Client: A phenylalanine on a strand of my target, inosine/xanthosine triphosphatase, marks the site for this nanobody.

The target sequence is: MHQVISATTNPAKIQAILQAFEEIFGEGSCHITPVAVESGVPEQPFGSEETRAGARNRVDNARRLHPQADFWVAIEAGIDDDATFSWVVIDNGVQRGEARSGHAAAARRHSRQSPPGRSAWPGDVPLYRY

The starting nanobody is: EVQLVESGGGLVKPGGSLRLSCAASGFTSVPKLMAWFRQAPGKEREFVSAINSLGFTNYADSVKGRFTISRDNAKNSLYLQMNSLRAEDTAVYYCAAAPYGGFDAEDPDTFDYWGQGTLVTVSS

A model of the two together, with the target as the first chain:
């Protein structure tokens, strides 16, 4: 059973995280624990960098509060000109992956470490450095 | 009692290979995080590589592409395959474990348990 910390309490985002992890690890393989944490950015971030910073901060804060888990995941929604998008940040204790999408992110599992800048679920996380 | 025991160090010529092993005992469950660190004479202990209990890995830039960390959860063992060795890889190599994980896998303070070290010498 994988212990996954959701750095958001939004029910739709929690469900998206669960669905993505179960697609990778199998049905019933993951337990999601939602935690309320500060993003350090406005409630509705503007622009890609502010939104990414919010997702990173949520993962950092969630990891400080609950260091005994397998994954820490944040989904931060933002607005950039005339489009909405999200940043997803996933940390597994040794690597951190980040990806931008137009919805709560779903990532495809990979057999090898993925290049930087791709969607970031456990198999696709760019595992080169912190 | 928790113990980490490294083995496999020795003298090797530049370009050669070595495989380090670390036997872990006394843990009640598979450690969530394990790592290799090294300390050259006159230098600070530095991060080499880390691996979590799911097999995800991280490497220092200086060893990436040459070293491969692995673990066997059934045997509670940690390994480091070192290829294309260079003189600057000469160091005492330490096995480290954080049973419940930690905040920063590259920070030595994350790790609760340490082995005694095994010496690797890369020399002509």

How do they meet?

Consultant: Structures and binding outcomes here all come from computation, not measurement. Numbering is sequential along each chain and follows no antibody scheme. That phenylalanine, target F71, lies against L54 and F56 of the binder's CDR2 loop. In the same loop, N52 and N58 hydrogen-bond to the target backbone at N92 and V94, respectively. K32 in CDR1 forms a salt bridge with target D70, while CDR3 meets target R63, R64 and Q68.

Client: Might the F111Y candidate be expected to bind more poorly than the start?

Consultant: No; binding should be similar. The mutation adds a hydroxyl to a CDR3 ring, but neither version makes lasting contact with the target. The starting design stays.

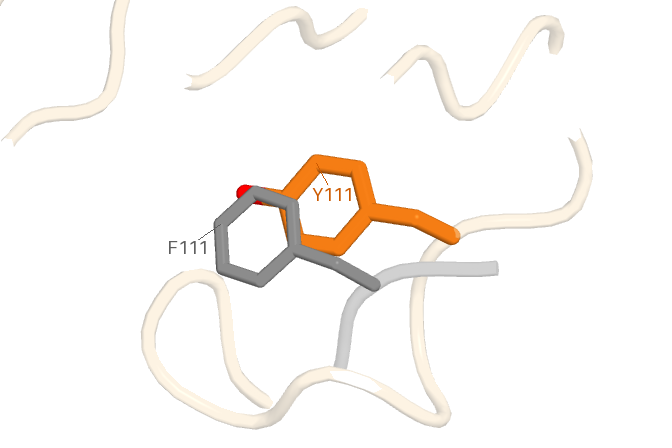
F111Y, with the old side chain gray and the new one orange; target residues, blue in other close-ups, are too distant to appear. Here and below, any dashes link polar atoms that lie close in one sampled model; the description keeps to bonds found in a majority of the models.

Client: Up, down, or flat: binding after N58G?

Consultant: Down, by prediction. N58 in CDR2 rests against target V94 and hydrogen-bonds to its backbone. Glycine has no side chain for either job, which probably explains the loss, although the candidate has no reliable pose to inspect. N58 stays.

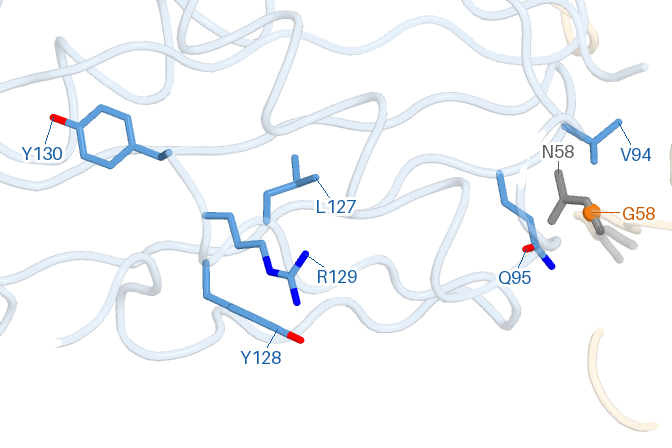
N58G, shown with target residues including V94 and Q95.

Client: N52H: keep or toss, binding-wise?

Consultant: Toss; predicted binding worsens. N52 in CDR2 bonds to the backbone of target N92 and touches V94. Histidine can also form hydrogen bonds, but its larger ring may not suit that spacing. How this candidate would sit is uncertain.

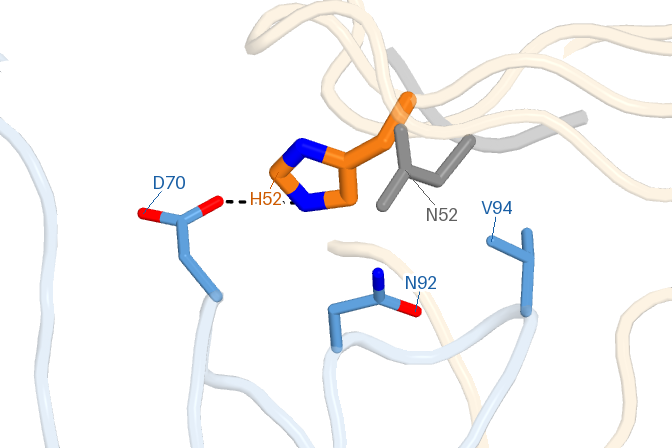
N52H beside target D70, N92 and V94.

Client: Is the candidate with Y100L, F103G and D104E a stronger binder than the best design so far?

Consultant: Yes, it is predicted to be stronger, and all three CDR3 mutations carry forward. Leucine at 100 lies against target Q68, as tyrosine does. Glycine at 103 gives up the ring's packing against target R63 and R64 but retains the backbone hydrogen bond to R63. Either acid at 104 only grazes R63. The pose also shifts, and no single mutation can take the credit.

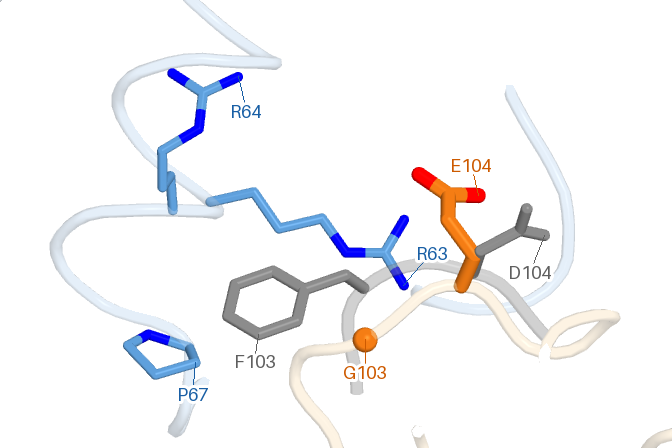
F103G and D104E near target R63, R64 and P67.

Client: Would G101N leave the nanobody binding any differently from that new best design?

Consultant: Yes, far more strongly, according to the prediction. Glycine at this CDR3 position merely brushes target P67. Asparagine packs against target W72 and hydrogen-bonds to the backbone of A69, while its own backbone bonds to R63 and to the backbone of P67. Binder L100 also gains contact with P67. The small amide seems to fasten CDR3 to the exposed backbone of this target loop. N101 carries forward.

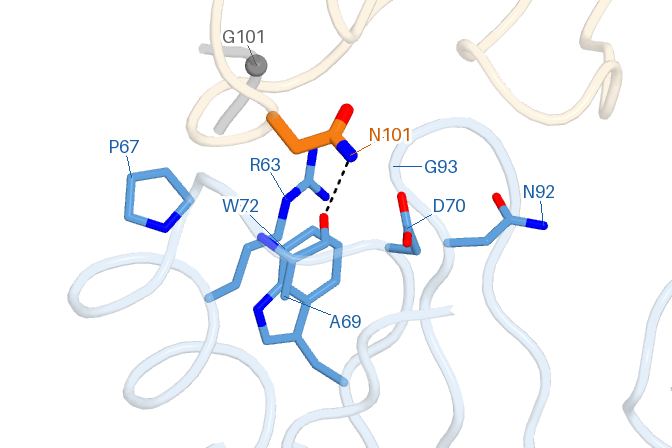
G101N, with the old binder laid onto the new pose, among target residues including R63, P67, A69 and W72.

Client: How would you categorise L33Q, L54N and N101M together: affinity-enhancing, affinity-reducing, or affinity-neutral?

Consultant: Sharply affinity-reducing in the prediction, with no dependable pose. L33 in CDR1 normally touches target G93, and L54 in CDR2 lies against target H2, D70 and F71. Both turn polar, while methionine removes the hydrogen-bonding amide at 101. Any of these could hurt, and none is kept.

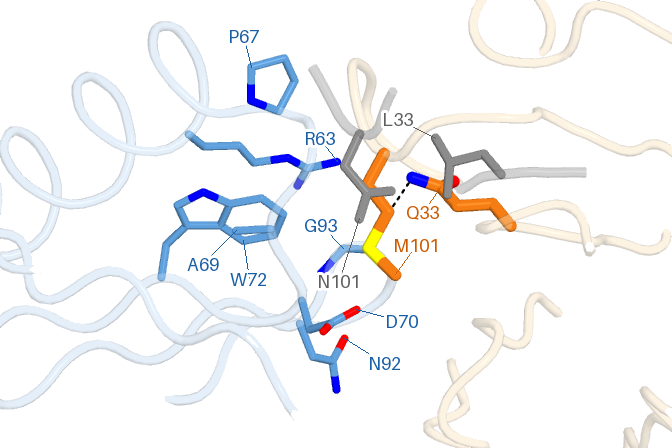
N101M and L33Q, with target residues including P67, A69, W72 and G93.

Client: Might a candidate with G55P, F56L and G103D be expected to bind more poorly?

Consultant: Yes, much poorer binding is expected, and its placement is unresolved. In CDR2, G55 has no steady contact, but proline could distort the loop. Leucine at 56 removes a ring that meets target F25, F71, N92 and Q95. In CDR3, aspartate adds a charged side chain where glycine's backbone bonds to target R63. Their effects cannot be separated, and all are dropped.

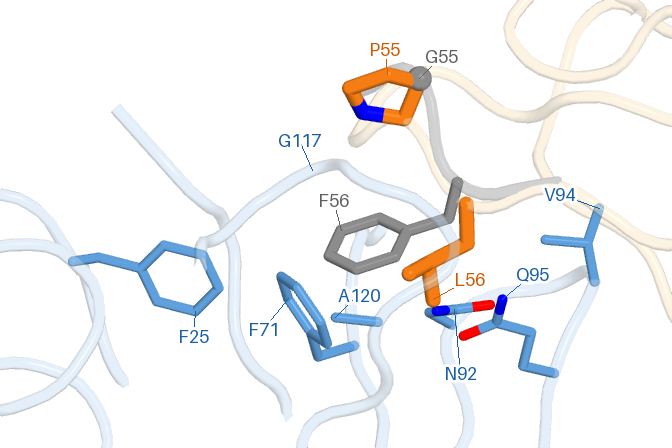
F56L and G55P, laid onto the earlier design's pose, near target F25, F71, N92 and Q95.

Client: Up, down, or flat: binding after L100R?

Consultant: Down, as modelled. Arginine at this CDR3 position touches target P67 and Q68 just as leucine does, so the contacts don't explain the drop. Perhaps a flexible, charged chain suits the proline surface less well. L100 stays.

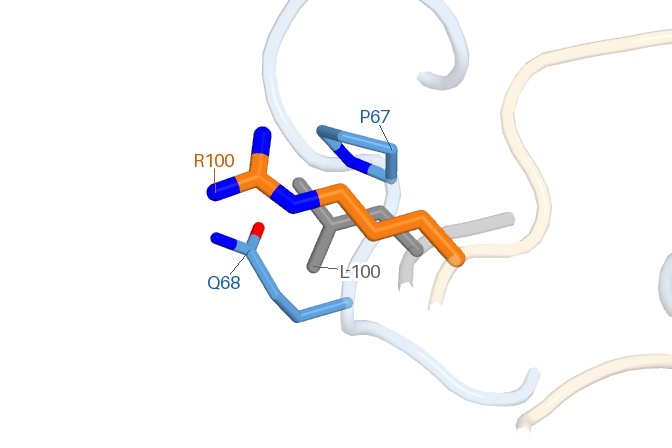
L100R beside target P67 and Q68.

Client: G103L: keep or toss?

Consultant: Toss; computed binding worsens greatly. Leucine retains the backbone bond to target R63 and adds packing against R64. Nearby in CDR3, however, N101 loses its backbone bond to R63, while G102 gains one. The added bulk may rearrange the loop at a cost that the new contacts cannot repay.

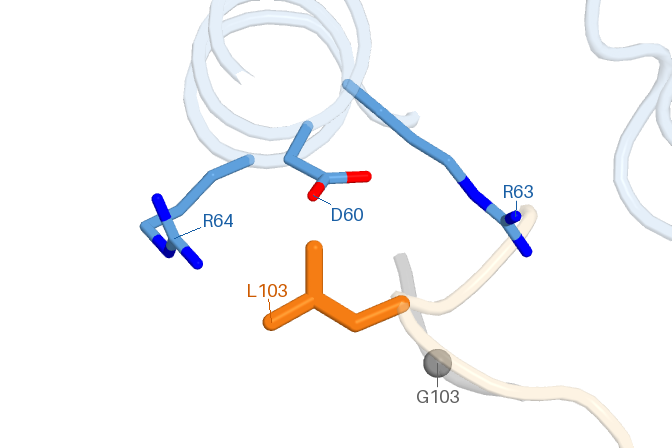
G103L with target D60, R63 and R64.

Client: Is the L100H candidate a stronger binder than the best design so far?

Consultant: No, it is predicted to be weaker. Histidine preserves the packing against target P67 and Q68 and adds a hydrogen bond to Q68, while binder E104 gains a salt bridge with target R63. Those gains leave the result unexplained, though polar groups do pay a price for shedding water. Leucine stays again.

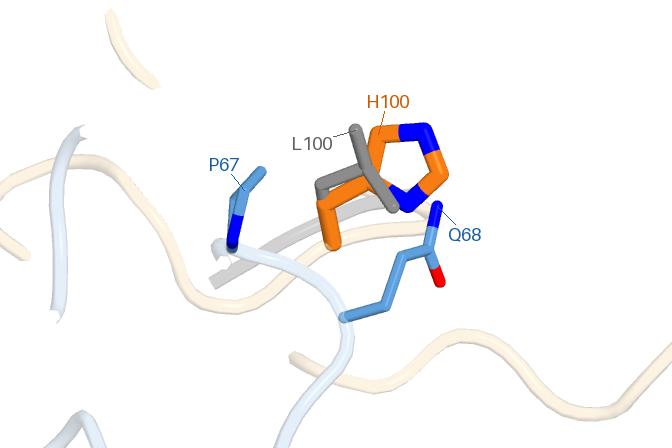
L100H beside target P67 and Q68.

Client: Would S53G, F56R and N58D together leave binding any different?

Consultant: Yes, it should be far weaker, and no trustworthy pose emerges. All three lie in CDR2. S53 only skims target D70, but glycine may loosen the loop. Arginine puts a charge where F56 meets target F25 and F71, and aspartate lacks the amide hydrogens that N58 can offer the backbone of target V94. Each is a plausible cause, and none carries forward.

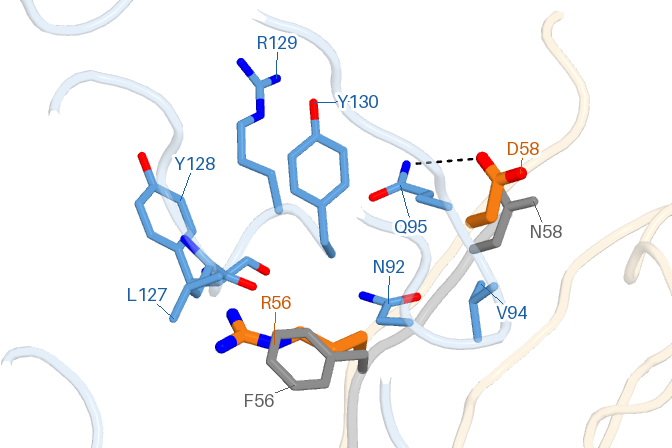
F56R and N58D, with target residues including N92, V94 and Q95.

Client: Categorise S53Y: affinity-enhancing, affinity-reducing, or affinity-neutral.

Consultant: It is predicted to be strongly affinity-reducing. Serine hardly reaches target D70, whereas tyrosine packs against it and forms a hydrogen bond, so the contacts alone don't account for the loss. A large ring may be awkward to accommodate in this part of CDR2. S53 stays.

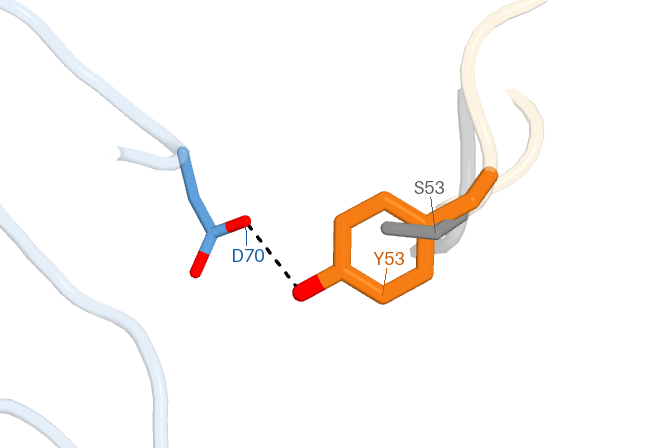
S53Y next to target D70.

Client: Might F56Y be expected to bind the target more poorly?

Consultant: No; binding should be similar. Tyrosine keeps this CDR2 position against target F71, N92 and Q95, exchanging contact with F25 for P126 and R129. The site appears to accept either aromatic ring. With no clear gain, F56 stays.

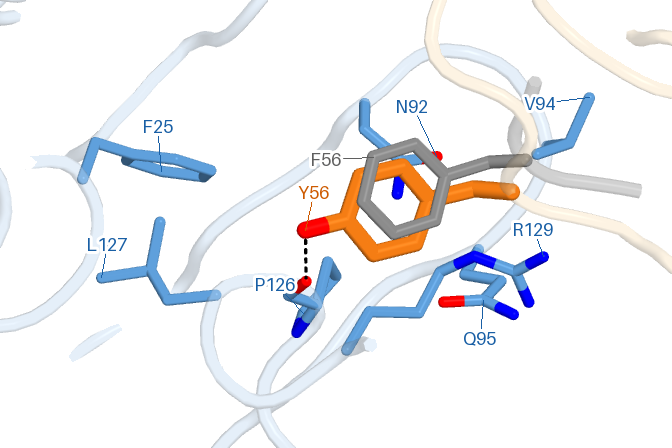
F56Y among target residues including F25, N92, Q95, P126 and R129.

Client: Up, down, or flat: binding after N58W?

Consultant: Down, the prediction says. Despite its size, tryptophan scarcely reaches target V94, and asparagine's hydrogen bond to that backbone disappears. Since glycine also fares worse here, this CDR2 position seems to depend on a well-placed amide. N58 remains.

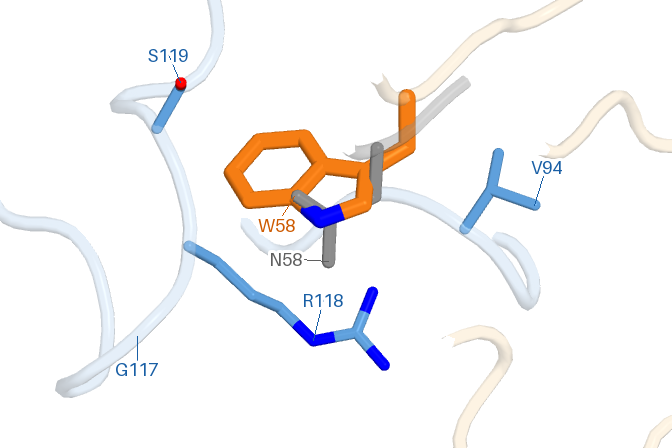
N58W with target V94, G117, R118 and S119.

Client: A105V: keep or toss, binding-wise?

Consultant: Keep; predicted binding improves. Alanine at this CDR3 position only grazes target G93 and V94, while valine packs against V94. Binder N101 also gains packing against target P67 and a further hydrogen bond to its backbone. The slightly larger nonpolar group probably fills a gap and helps seat the loop.

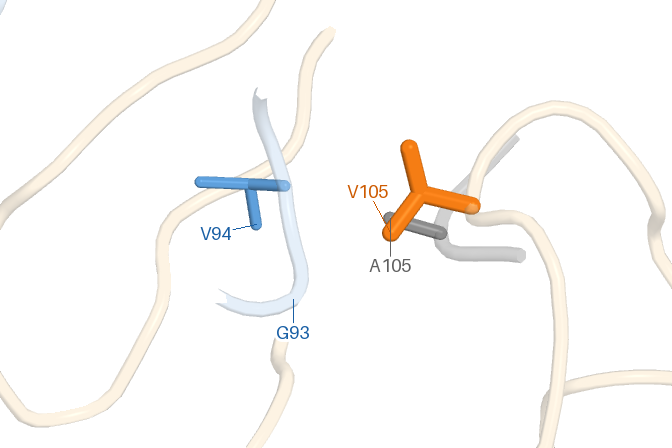
A105V beside target G93 and V94.

Client: Is the candidate with F56P, N58P and V105L a stronger binder than the best design so far?

Consultant: No, it is expected to be far weaker, and it has no convincing pose. The prolines remove the ring that meets target F25 and F71 and the amide that bonds to target V94, and they may bend CDR2. Leucine at 105 could crowd V94, but its own effect is unknown. All three are dropped.

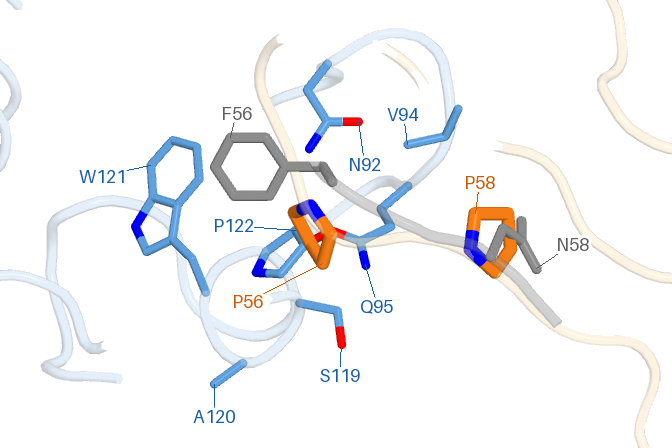
F56P and N58P, laid onto the earlier design's pose, near target N92, V94, W121 and P122.

Client: Which design comes out best overall?

Consultant: The one carrying Y100L, G101N, F103G, D104E and A105V, all in CDR3. It is predicted to bind far better than the start, with a confidently modelled interface.

Its sequence is: EVQLVESGGGLVKPGGSLRLSCAASGFTSVPKLMAWFRQAPGKEREFVSAINSLGFTNYADSVKGRFTISRDNAKNSLYLQMNSLRAEDTAVYYCAAAPLNGGEVEDPDTFDYWGQGTLVTVSS

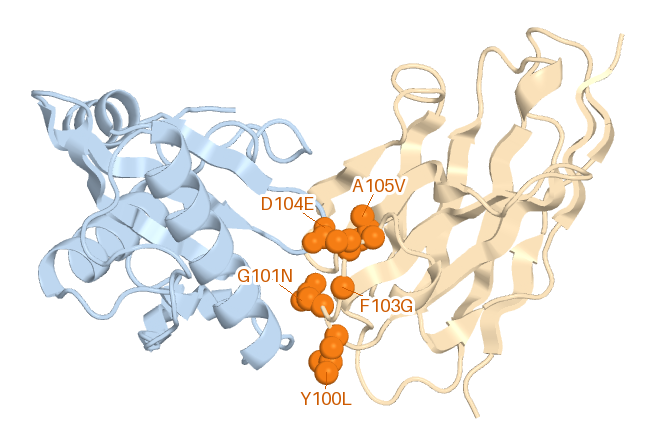
The whole final complex, with the target pale blue, the binder pale orange and the side chains that differ from the start as orange spheres.

Client: What does this target want from a binder?

Consultant: The predictions favor small amides that reach the target's backbone: binder N52 to N92, N58 to V94, and N101 to P67 and A69, beside W72. Around them, they favor nonpolar packing. That means phenylalanine or tyrosine at binder position 56 against target F71, valine at 105 against V94, and leucine over arginine or histidine at 100 against P67 and Q68. Binder L33, L54 and the salt bridge from K32 to target D70 also belong to the interface, though no candidate tests them individually.

The predictions argue against replacing those asparagines, and against bulk such as tyrosine at 53 or leucine at 103, where serine and glycine do better. Prolines or added charges in CDR2 look risky too, although they appear only alongside other mutations. An extra contact is no guarantee: several candidates gain one and are still predicted to bind more weakly.